# Substitutions in a minibinder against a ferritin-like diiron domain-containing protein

The target was a ferritin-like diiron domain-containing protein.

Target sequence: MSEQKTLQHLMDAFAGESQANRKYLAYAKKAEKEGKLNAAKLFQAAADAETLHAHRELELAGKVGSTVDNLKDGIAGETYEFESMYPDFIKVAEAEGNKAAVTTFTFAMKAEEVHAKLYKEALENLDSTEEVFYYLCPVCGNIEKYIPEKCSICNVPGDKFIKY

Starting binder sequence: NNNMTEEEVILYVSAAAGLLKYAFDEDEKTADEVFAGLDELRRKFAENPYKDDVDQIIDYYYDLVERAEQ

Structure prediction before any mutation:
């Protein structure tokens, strides 16, 4: 018997719950813009329910480890995305002449490379007590440790960055 | 002096349109304010050698905001 079938089902459910979460959050925003406030509340509550399910499934699958383990997993995931996944997507979008998709994937790919570098740095400095802040570009997902003049990926002004 | 490469033009337009879309999603701008910004961006590049690519990107964001309004 394969002990891995249930593990695969937990990860499949985690993926589905995570997609549903993002979908329901978008539906809540649309319902708010339309003034359908009861539906908006329901979508928000359902999105939070999907978060609860997704987290339990991920934990039961053993995929939430130590912070060291989770940083290593984040590095591996981001590295796969910028080295393999997005380059393949960009090639197809270029062949189809879809400039908006090429740009969208390129921004994401470059941002994932930055995320991998930042995770590696965080892993190296995990026990440091010096406070670090992170600033997110709302257009491309780049992250800087300071407010730049312009985003180093997409050039939007630094005053648009979101502090964490 | 407009010495922008193709890559620089595409980057500039994508970032500007993306920021307008973000402002719309955060309720900082109405759809009409976003459309006005996109129209201005289109005019800025109307004589640019890469105008067809610029228009494709702008049309994509225009469609996203129009759909969200309906």
């Amino acid at each position: 018997m394969s002990e891995q079938k249930t593990l695969q089902h937990l990860m499949d459910a985690f993926a589905g719950e995570s997609q549903a979460n993002r979908k329901y959050l978008a539906y809540a925003k649309k319902a708010e813009k339309e003034g359908k406030l009861n539906a908006a509340k329901l979508f928000q509550a359902a999105a939070d329910a999907e978060t609860l399910h997704a987290h339990r499934e991920l934990e039961l699958a053993g995929k939430v480890g130590s912070t060291v383990d989770n940083l290593k997993d984040g590095i591996a995931g981001e590295t796969y995305e910028f080295e393999s996944m997005y380059p393949d997507f960009i090639k197809v979008a270029e062949a189809e002449g879809n400039k908006a998709a090429v740009t969208t994937f390129t921004f994401a790919m470059k941002a994932e490379e930055v995320h991998a570098k930042l995770y590696k740095e965080a892993l190296e400095n995990l026990d440091s007590t010096e406070e670090v802040f992170y600033y997110l570009c709302p257009v491309c997902g780049n992250i800087e440790k300071y407010i730049p003049e312009k985003c180093s990926i997409c050039n939007v002004p630094g005053d648009k960055f979101i502090k964490y | 002096n407009n010495n922008m490469t193709e890559e620089e033009v595409i980057l500039y337009v994508s970032a500007a349109a993306g920021l307008l879309k973000y402002a719309f999603d955060e309720d900082e701008k109405t759809a009409d304010e976003v459309f006005a910004g996109l129209d201005e961006l289109r005019r800025k590049f109307a004589e640019n050698p890469y105008k067809d690519d610029v228009d494709q990107i702008i049309d994509y964001y225009y469609d996203l905001v129009e759909r969200a309004e309906q």

All structures and binding outcomes below were computed, and none rests on an experimental measurement.

## L19E, F24Y, D25L and E26K

The starting design served as the initial reference. In its helix 1, Leu19 packed against target Val139 and Lys160, Phe24 met target Lys33 through packing and a backbone hydrogen bond, and Asp25 and Glu26 grazed target Lys29. The mutant carrying L19E, F24Y, D25L and E26K scored below the reference. It could not be placed reliably on the target. Putting a charge beside nonpolar Val139 may have contributed, although no substitution was isolated.

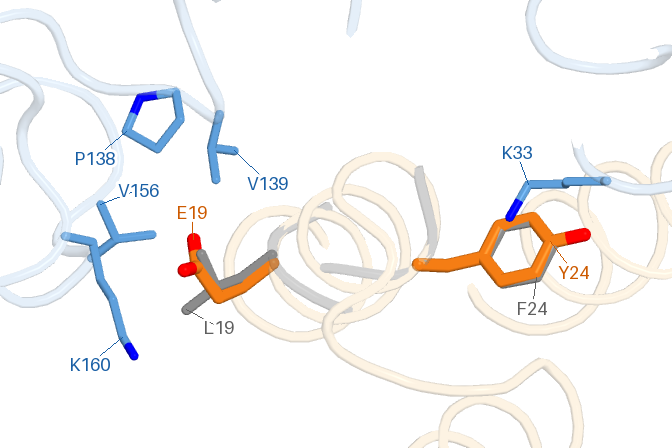
L19E and F24Y overlaid on the reference pose, with old side chains in gray, new ones in orange, and target Lys33, Val139 and Lys160 among the residues in blue. Only one of the repeated predictions is pictured each time, with dashes for its possible hydrogen bonds; a bond that most other predictions lack is treated as absent in the text.

## D27G

D27G removed a binder loop aspartate that formed a salt bridge with target Lys33. Predicted binding was essentially unchanged, and the reference was kept. Gly27 made no lasting contact, suggesting that the bridge contributed little, as is common for ion pairs exposed to water.

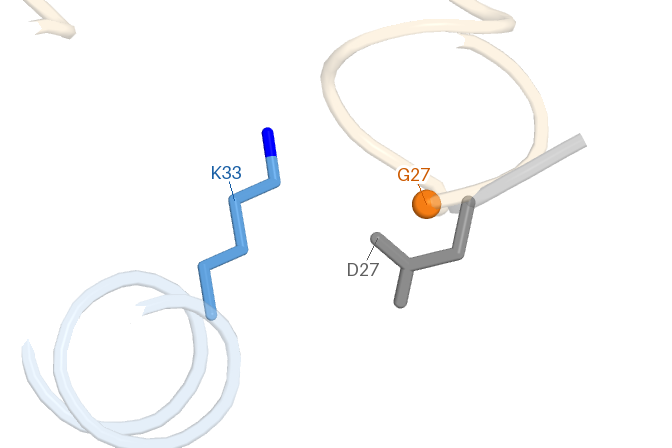
D27G beside target Lys33.

## G18D, L19V, D25T and D53A

These substitutions replaced binder Gly18 and Leu19, both near target Val139, along with Asp25, which brushed target Lys29, and Asp53, which paired with target Lys99. The mutant was a poorer predicted binder. No dependable pose emerged, so the cause remained uncertain; an acid beside Val139, a shorter residue 19 and the removal of a salt bridge were all candidates.

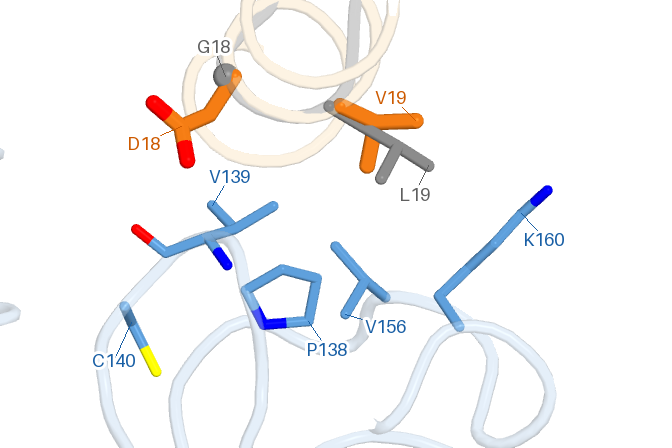
L19V and G18D superimposed on the reference pose, near target Pro138, Val139, Val156 and Lys160.

## A15G

A15G deleted a methyl group in binder helix 1 that rested against target Cys154. The mutant scored far above the reference and replaced it. Gly15 lay in light contact with target Phe107, Val139, Cys154 and Val156, while binder Ile10 gained packing against target Thr103, and binder Leu11 against Thr103 and Thr106. Glycine usually destabilizes a helix, but here its small size probably let the helix settle closer to the target.

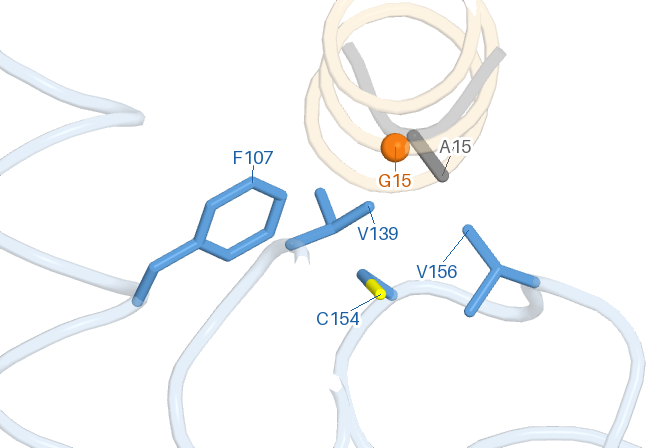
A15G among target Phe107, Val139, Cys154 and Val156.

## S14D

Binder Ser14, in helix 1, hydrogen-bonded to target Thr103 and packed against both Thr103 and Phe107. S14D was predicted to diminish binding. Aspartate preserved these contacts, but the salt bridge from binder Glu26 to target Lys29 disappeared. The cost of stripping water from a carboxylate beside an aromatic ring was a plausible cause.

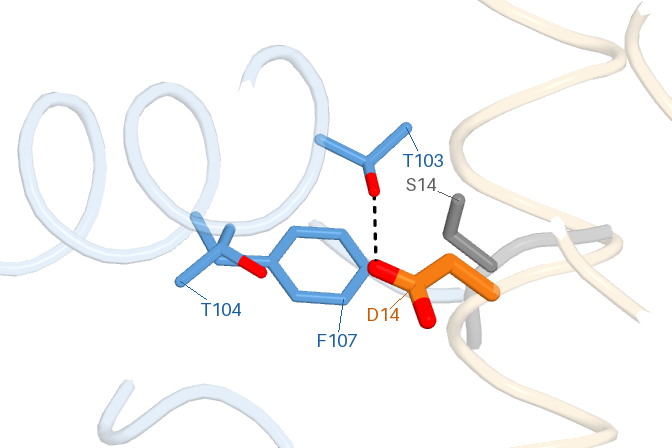
S14D with target Thr103, Thr104 and Phe107.

## F24Y

F24Y added a hydroxyl to binder Phe24, which lay against target Lys33 and hydrogen-bonded to it through the backbone. The mutant scored about level with the reference and was not retained. Tyr24 made the same contacts, so the hydroxyl appeared to add nothing.

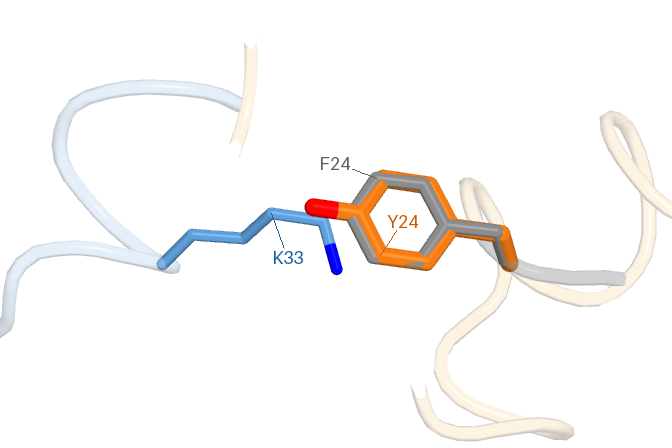
F24Y next to target Lys33.

## G18W

G18W introduced tryptophan into helix 1 where binder Gly18 had only skimmed target Val139. The result was a far poorer predicted binder, with no reliable bound pose. The indole probably needed more room than existed between the helix and the target.

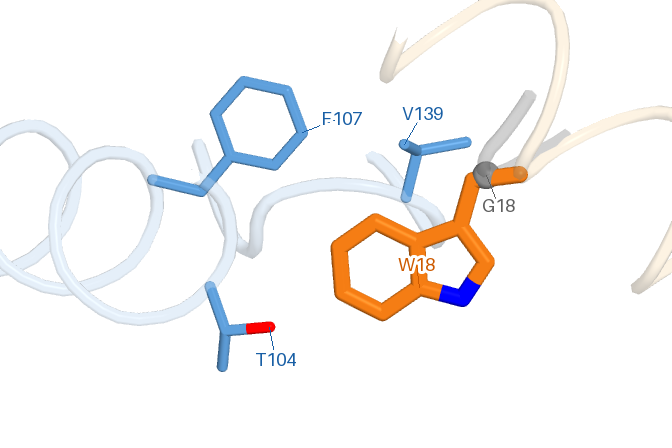
G18W with target Thr104, Phe107 and Val139.

## L11A, Y22L, D25W and E26D

In the reference, binder Leu11 packed against target Thr103, Thr106, Phe107 and Lys110, and binder Tyr22 against target Pro138. Binder Asp25 and Glu26 held target Lys29 by a backbone hydrogen bond and a salt bridge, respectively. Together, L11A, Y22L, D25W and E26D were predicted to diminish binding sharply.

Leu22 and Trp25 kept their partners and added packing, but Ala11 reached only Phe107, and Asp26 lost the bridge. Binder Ser14 also parted from target Thr103, and binder Ile57 from target Lys99. Losing the broad nonpolar contact of Leu11 likely mattered, though its share could not be separated.

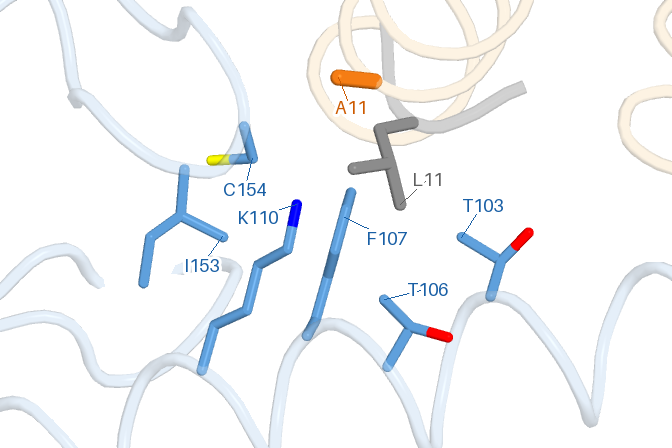
L11A facing target Thr103, Thr106, Phe107 and Lys110.

## N2K, A23E, F24Y and A68D

Of the binder residues replaced here, Asn2 and Ala23 had no stable target contact, Phe24 lay against target Lys33, and Ala68 in helix 3 grazed target Lys30. The combination was predicted to boost binding and became the reference, with Gly15 retained.

Glu23 formed a salt bridge with target Lys160. Asp68 made a salt bridge and a backbone hydrogen bond with Lys30 and packed against Lys33. Because binder Lys2 found no partner and F24Y alone had been neutral, the new acids were the likeliest contributors, although neither was tested alone.

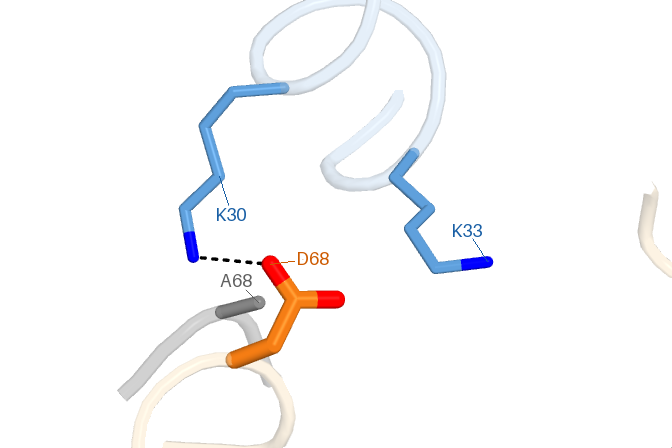
A68D beside target Lys30 and Lys33.

## D39E

D39E lengthened an acid in binder helix 2 that made no persistent target contact. The mutant was a comparable predicted binder, and the reference stood. Glu39 likewise stayed off the interface, and binder Asp68 lost its packing against target Lys33 at no evident cost.

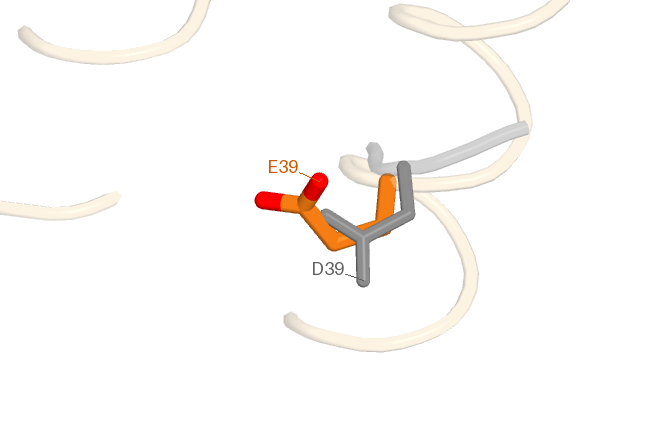
D39E, with no target residue near enough to be drawn.

## G18M

G18M placed a flexible, nonpolar side chain at binder Gly18, which lightly touched target Val139. The mutant scored below the reference. Met18 packed against target Phe107 and Val139, but binder Glu6 lost its salt bridge to target Lys99, and binder Leu11 and Asp68 lost packing against target Lys110 and Lys33, respectively. As with tryptophan, the added bulk may have kept the helix from seating closely.

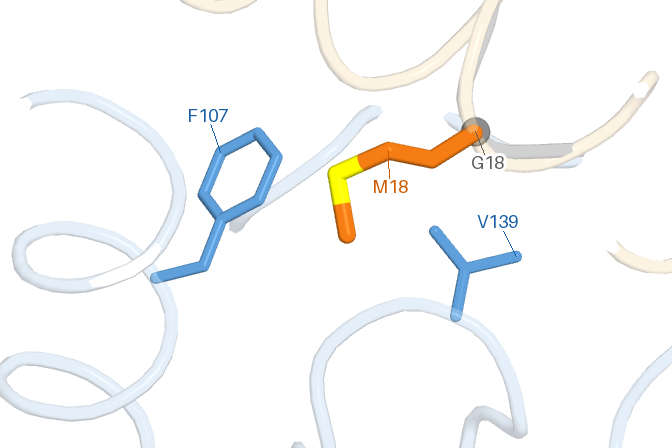
G18M with target Phe107 and Val139.

## S14W

S14W exchanged the small binder serine lying against target Thr103 and Phe107 for tryptophan. This mutant scored far below the reference. Trp14 retained that packing, hydrogen-bonded to Thr103 and also reached target Ala100. However, binder Glu6, Leu11 and Gln56 lost their respective links to target Lys99, Thr106 and Gly97. The large ring seemed to gain local contact by displacing the surrounding interface.

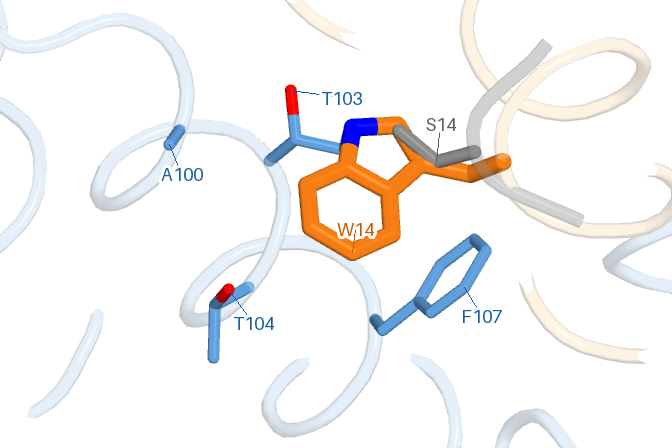
S14W among target Ala100, Thr103, Thr104 and Phe107.

## E28D

E28D shortened a binder loop residue that just reached target Lys160. Predicted binding hardly moved, and the substitution was not carried forward. Asp28 had no steady partner, and binder Asp68 no longer packed against target Lys33, implying that these contacts were marginal.

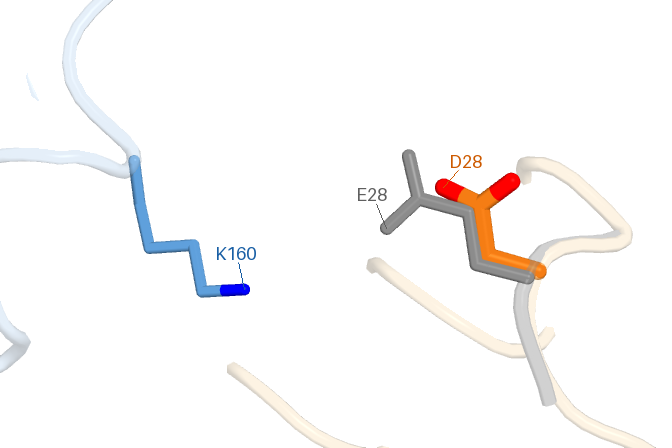
E28D near target Lys160.

## E7D, E26M, D27R and D53T

Binder Glu7, Glu26, Asp27 and Asp53 formed salt bridges with target Lys110, Lys29, Lys33 and Lys99, respectively. Combining E7D, E26M, D27R and D53T gave a much poorer predicted binder.

All of these bridges vanished, although Thr53 still packed against Lys99 and Arg27 brushed target Lys29, Glu32 and Lys33. Binder Tyr24 and Glu69 gained polar contacts with Lys33, while binder Leu11 and Ile57 lost some packing. Since D27G had been tolerated, the decline probably reflected the other lost bridges or their cumulative effect, perhaps compounded by placing arginine near lysines.

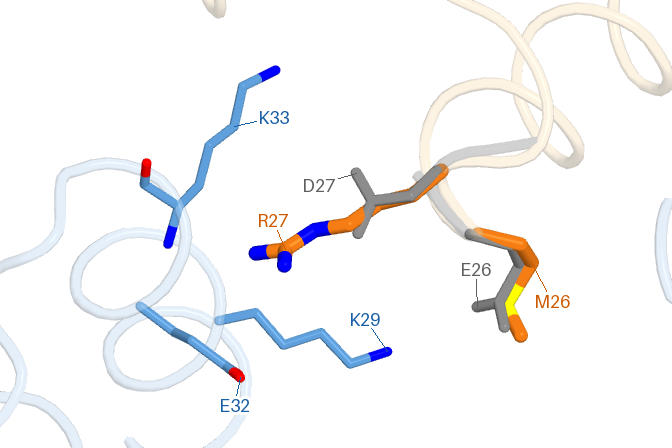
D27R and E26M with target Lys29, Glu32 and Lys33.

## I10S, G15K, Y22W and I57W

Binder Ile10, Tyr22 and Ile57 rested against target Thr103, Pro138 and Lys99, respectively, and binder Gly15 faced the patch around target Cys154. With I10S, G15K, Y22W and I57W, the design scored far below the reference and had no trustworthy pose. Given that even alanine had been less favorable than glycine at position 15, crowding by lysine was a likely but unproven cause.

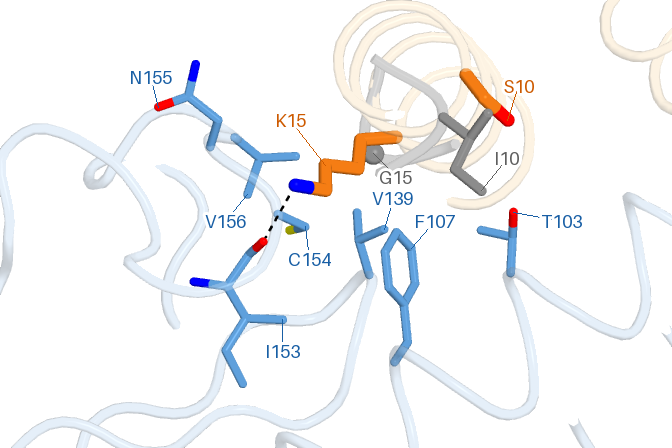
G15K and I10S laid over the reference pose, with target Thr103, Phe107, Val139, Cys154 and Val156.

## G18A, K21R, D53F and Q56E

Binder Gly18 grazed target Val139, and binder Lys21 had no regular partner. In binder helix 3, Asp53 formed a salt bridge with target Lys99, while Gln56 hydrogen-bonded to the target backbone at Gly97 and Lys99. G18A, K21R, D53F and Q56E were jointly predicted to diminish binding.

Ala18 and Arg21 added no contacts. Phe53 packed against target Lys99, Val102 and Thr103, and Glu56 traded the backbone bonds for a bridge to Lys99. Binder Glu6 lost its own bridge, and binder Ser14 and Asp68 lost hydrogen bonds. The new packing apparently failed to offset the disturbed polar network.

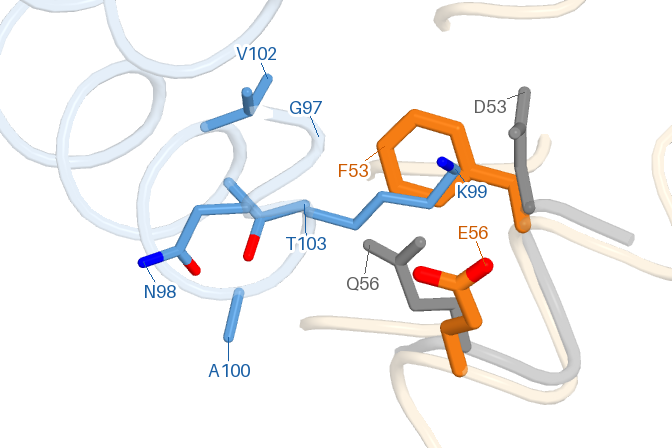
Q56E and D53F near target Gly97, Lys99, Val102 and Thr103.

## I10L

I10L replaced the isoleucine in binder helix 1 that packed against target Thr103 with its isomer. The mutant was a better predicted binder and became the reference. Leu10 only skimmed target Lys99 and Thr103, so the contacts did not explain the gain. Leucine's greater helix propensity may have helped.

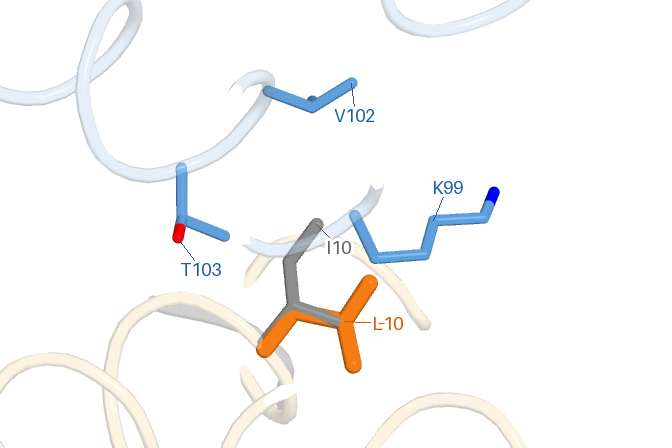
I10L with target Lys99, Val102 and Thr103.

## L10P

L10P put proline in place of binder Leu10, which lightly contacted target Lys99 and Thr103. The mutant scored below the reference. Pro10 packed against Lys99, and binder Asp68 exchanged packing for a salt bridge at target Lys33, but binder Glu6 and Leu11 lost their links to target Lys99 and Lys110, respectively. Proline lacks the amide hydrogen used in helical hydrogen bonding and probably distorted this part of helix 1.

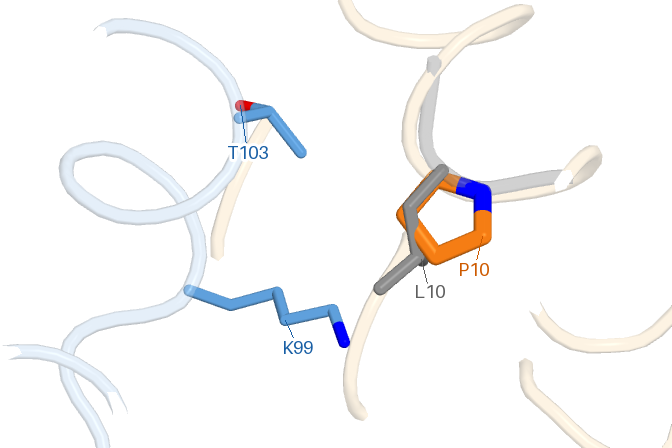
L10P beside target Lys99 and Thr103.

## N2K, I10L, A15G, A23E, F24Y and A68D combined

The best design overall carried these six substitutions. It scored far above the starting design, and its interface was modelled with confidence.

Final binder sequence: NKNMTEEEVLLYVSGAAGLLKYEYDEDEKTADEVFAGLDELRRKFAENPYKDDVDQIIDYYYDLVERDEQ

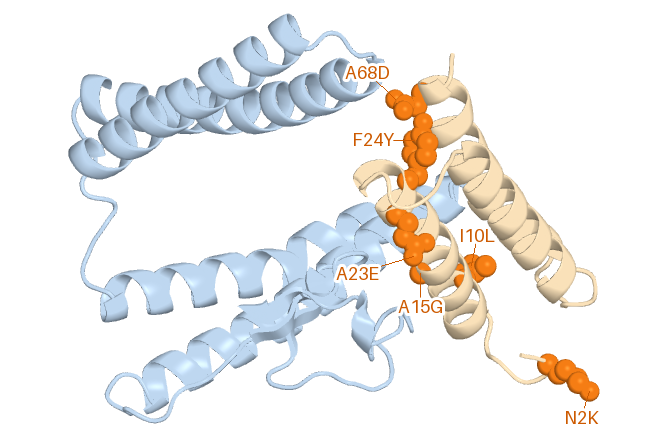
The whole final complex, with the target in pale blue, the binder in pale orange and side chains that differ from the start as orange spheres.

The predictions favored a binder whose helix 1 lay close against target Thr103, Phe107, Val139 and Cys154. That fit was best served by glycine at binder positions 15 and 18 and a small, neutral hydrogen-bonding serine at 14. Larger binder side chains flanked this center: Leu11 against the target helix from Thr103 to Lys110, Leu19 against target Val139, Val156 and Lys160, and Tyr22 against target Pro138. Leucine was preferred at binder position 10, and either phenylalanine or tyrosine suited 24.

Around this core, the models favored acids facing the target's lysines, with binder Glu6 and Asp53 at Lys99, Glu23 at Lys160, Glu26 at Lys29 and Asp68 at Lys30, while the amide of binder Gln56 bonded to the target backbone. Support for these pairings came from modelled contacts and combined mutants, and the Asp27 bridge was dispensable in the starting design. The predictions argued against bulk or charge at binder positions 14, 15 and 18, proline at 10, and removing several salt bridges at once, and more tentatively against shortening Leu11 or Leu19.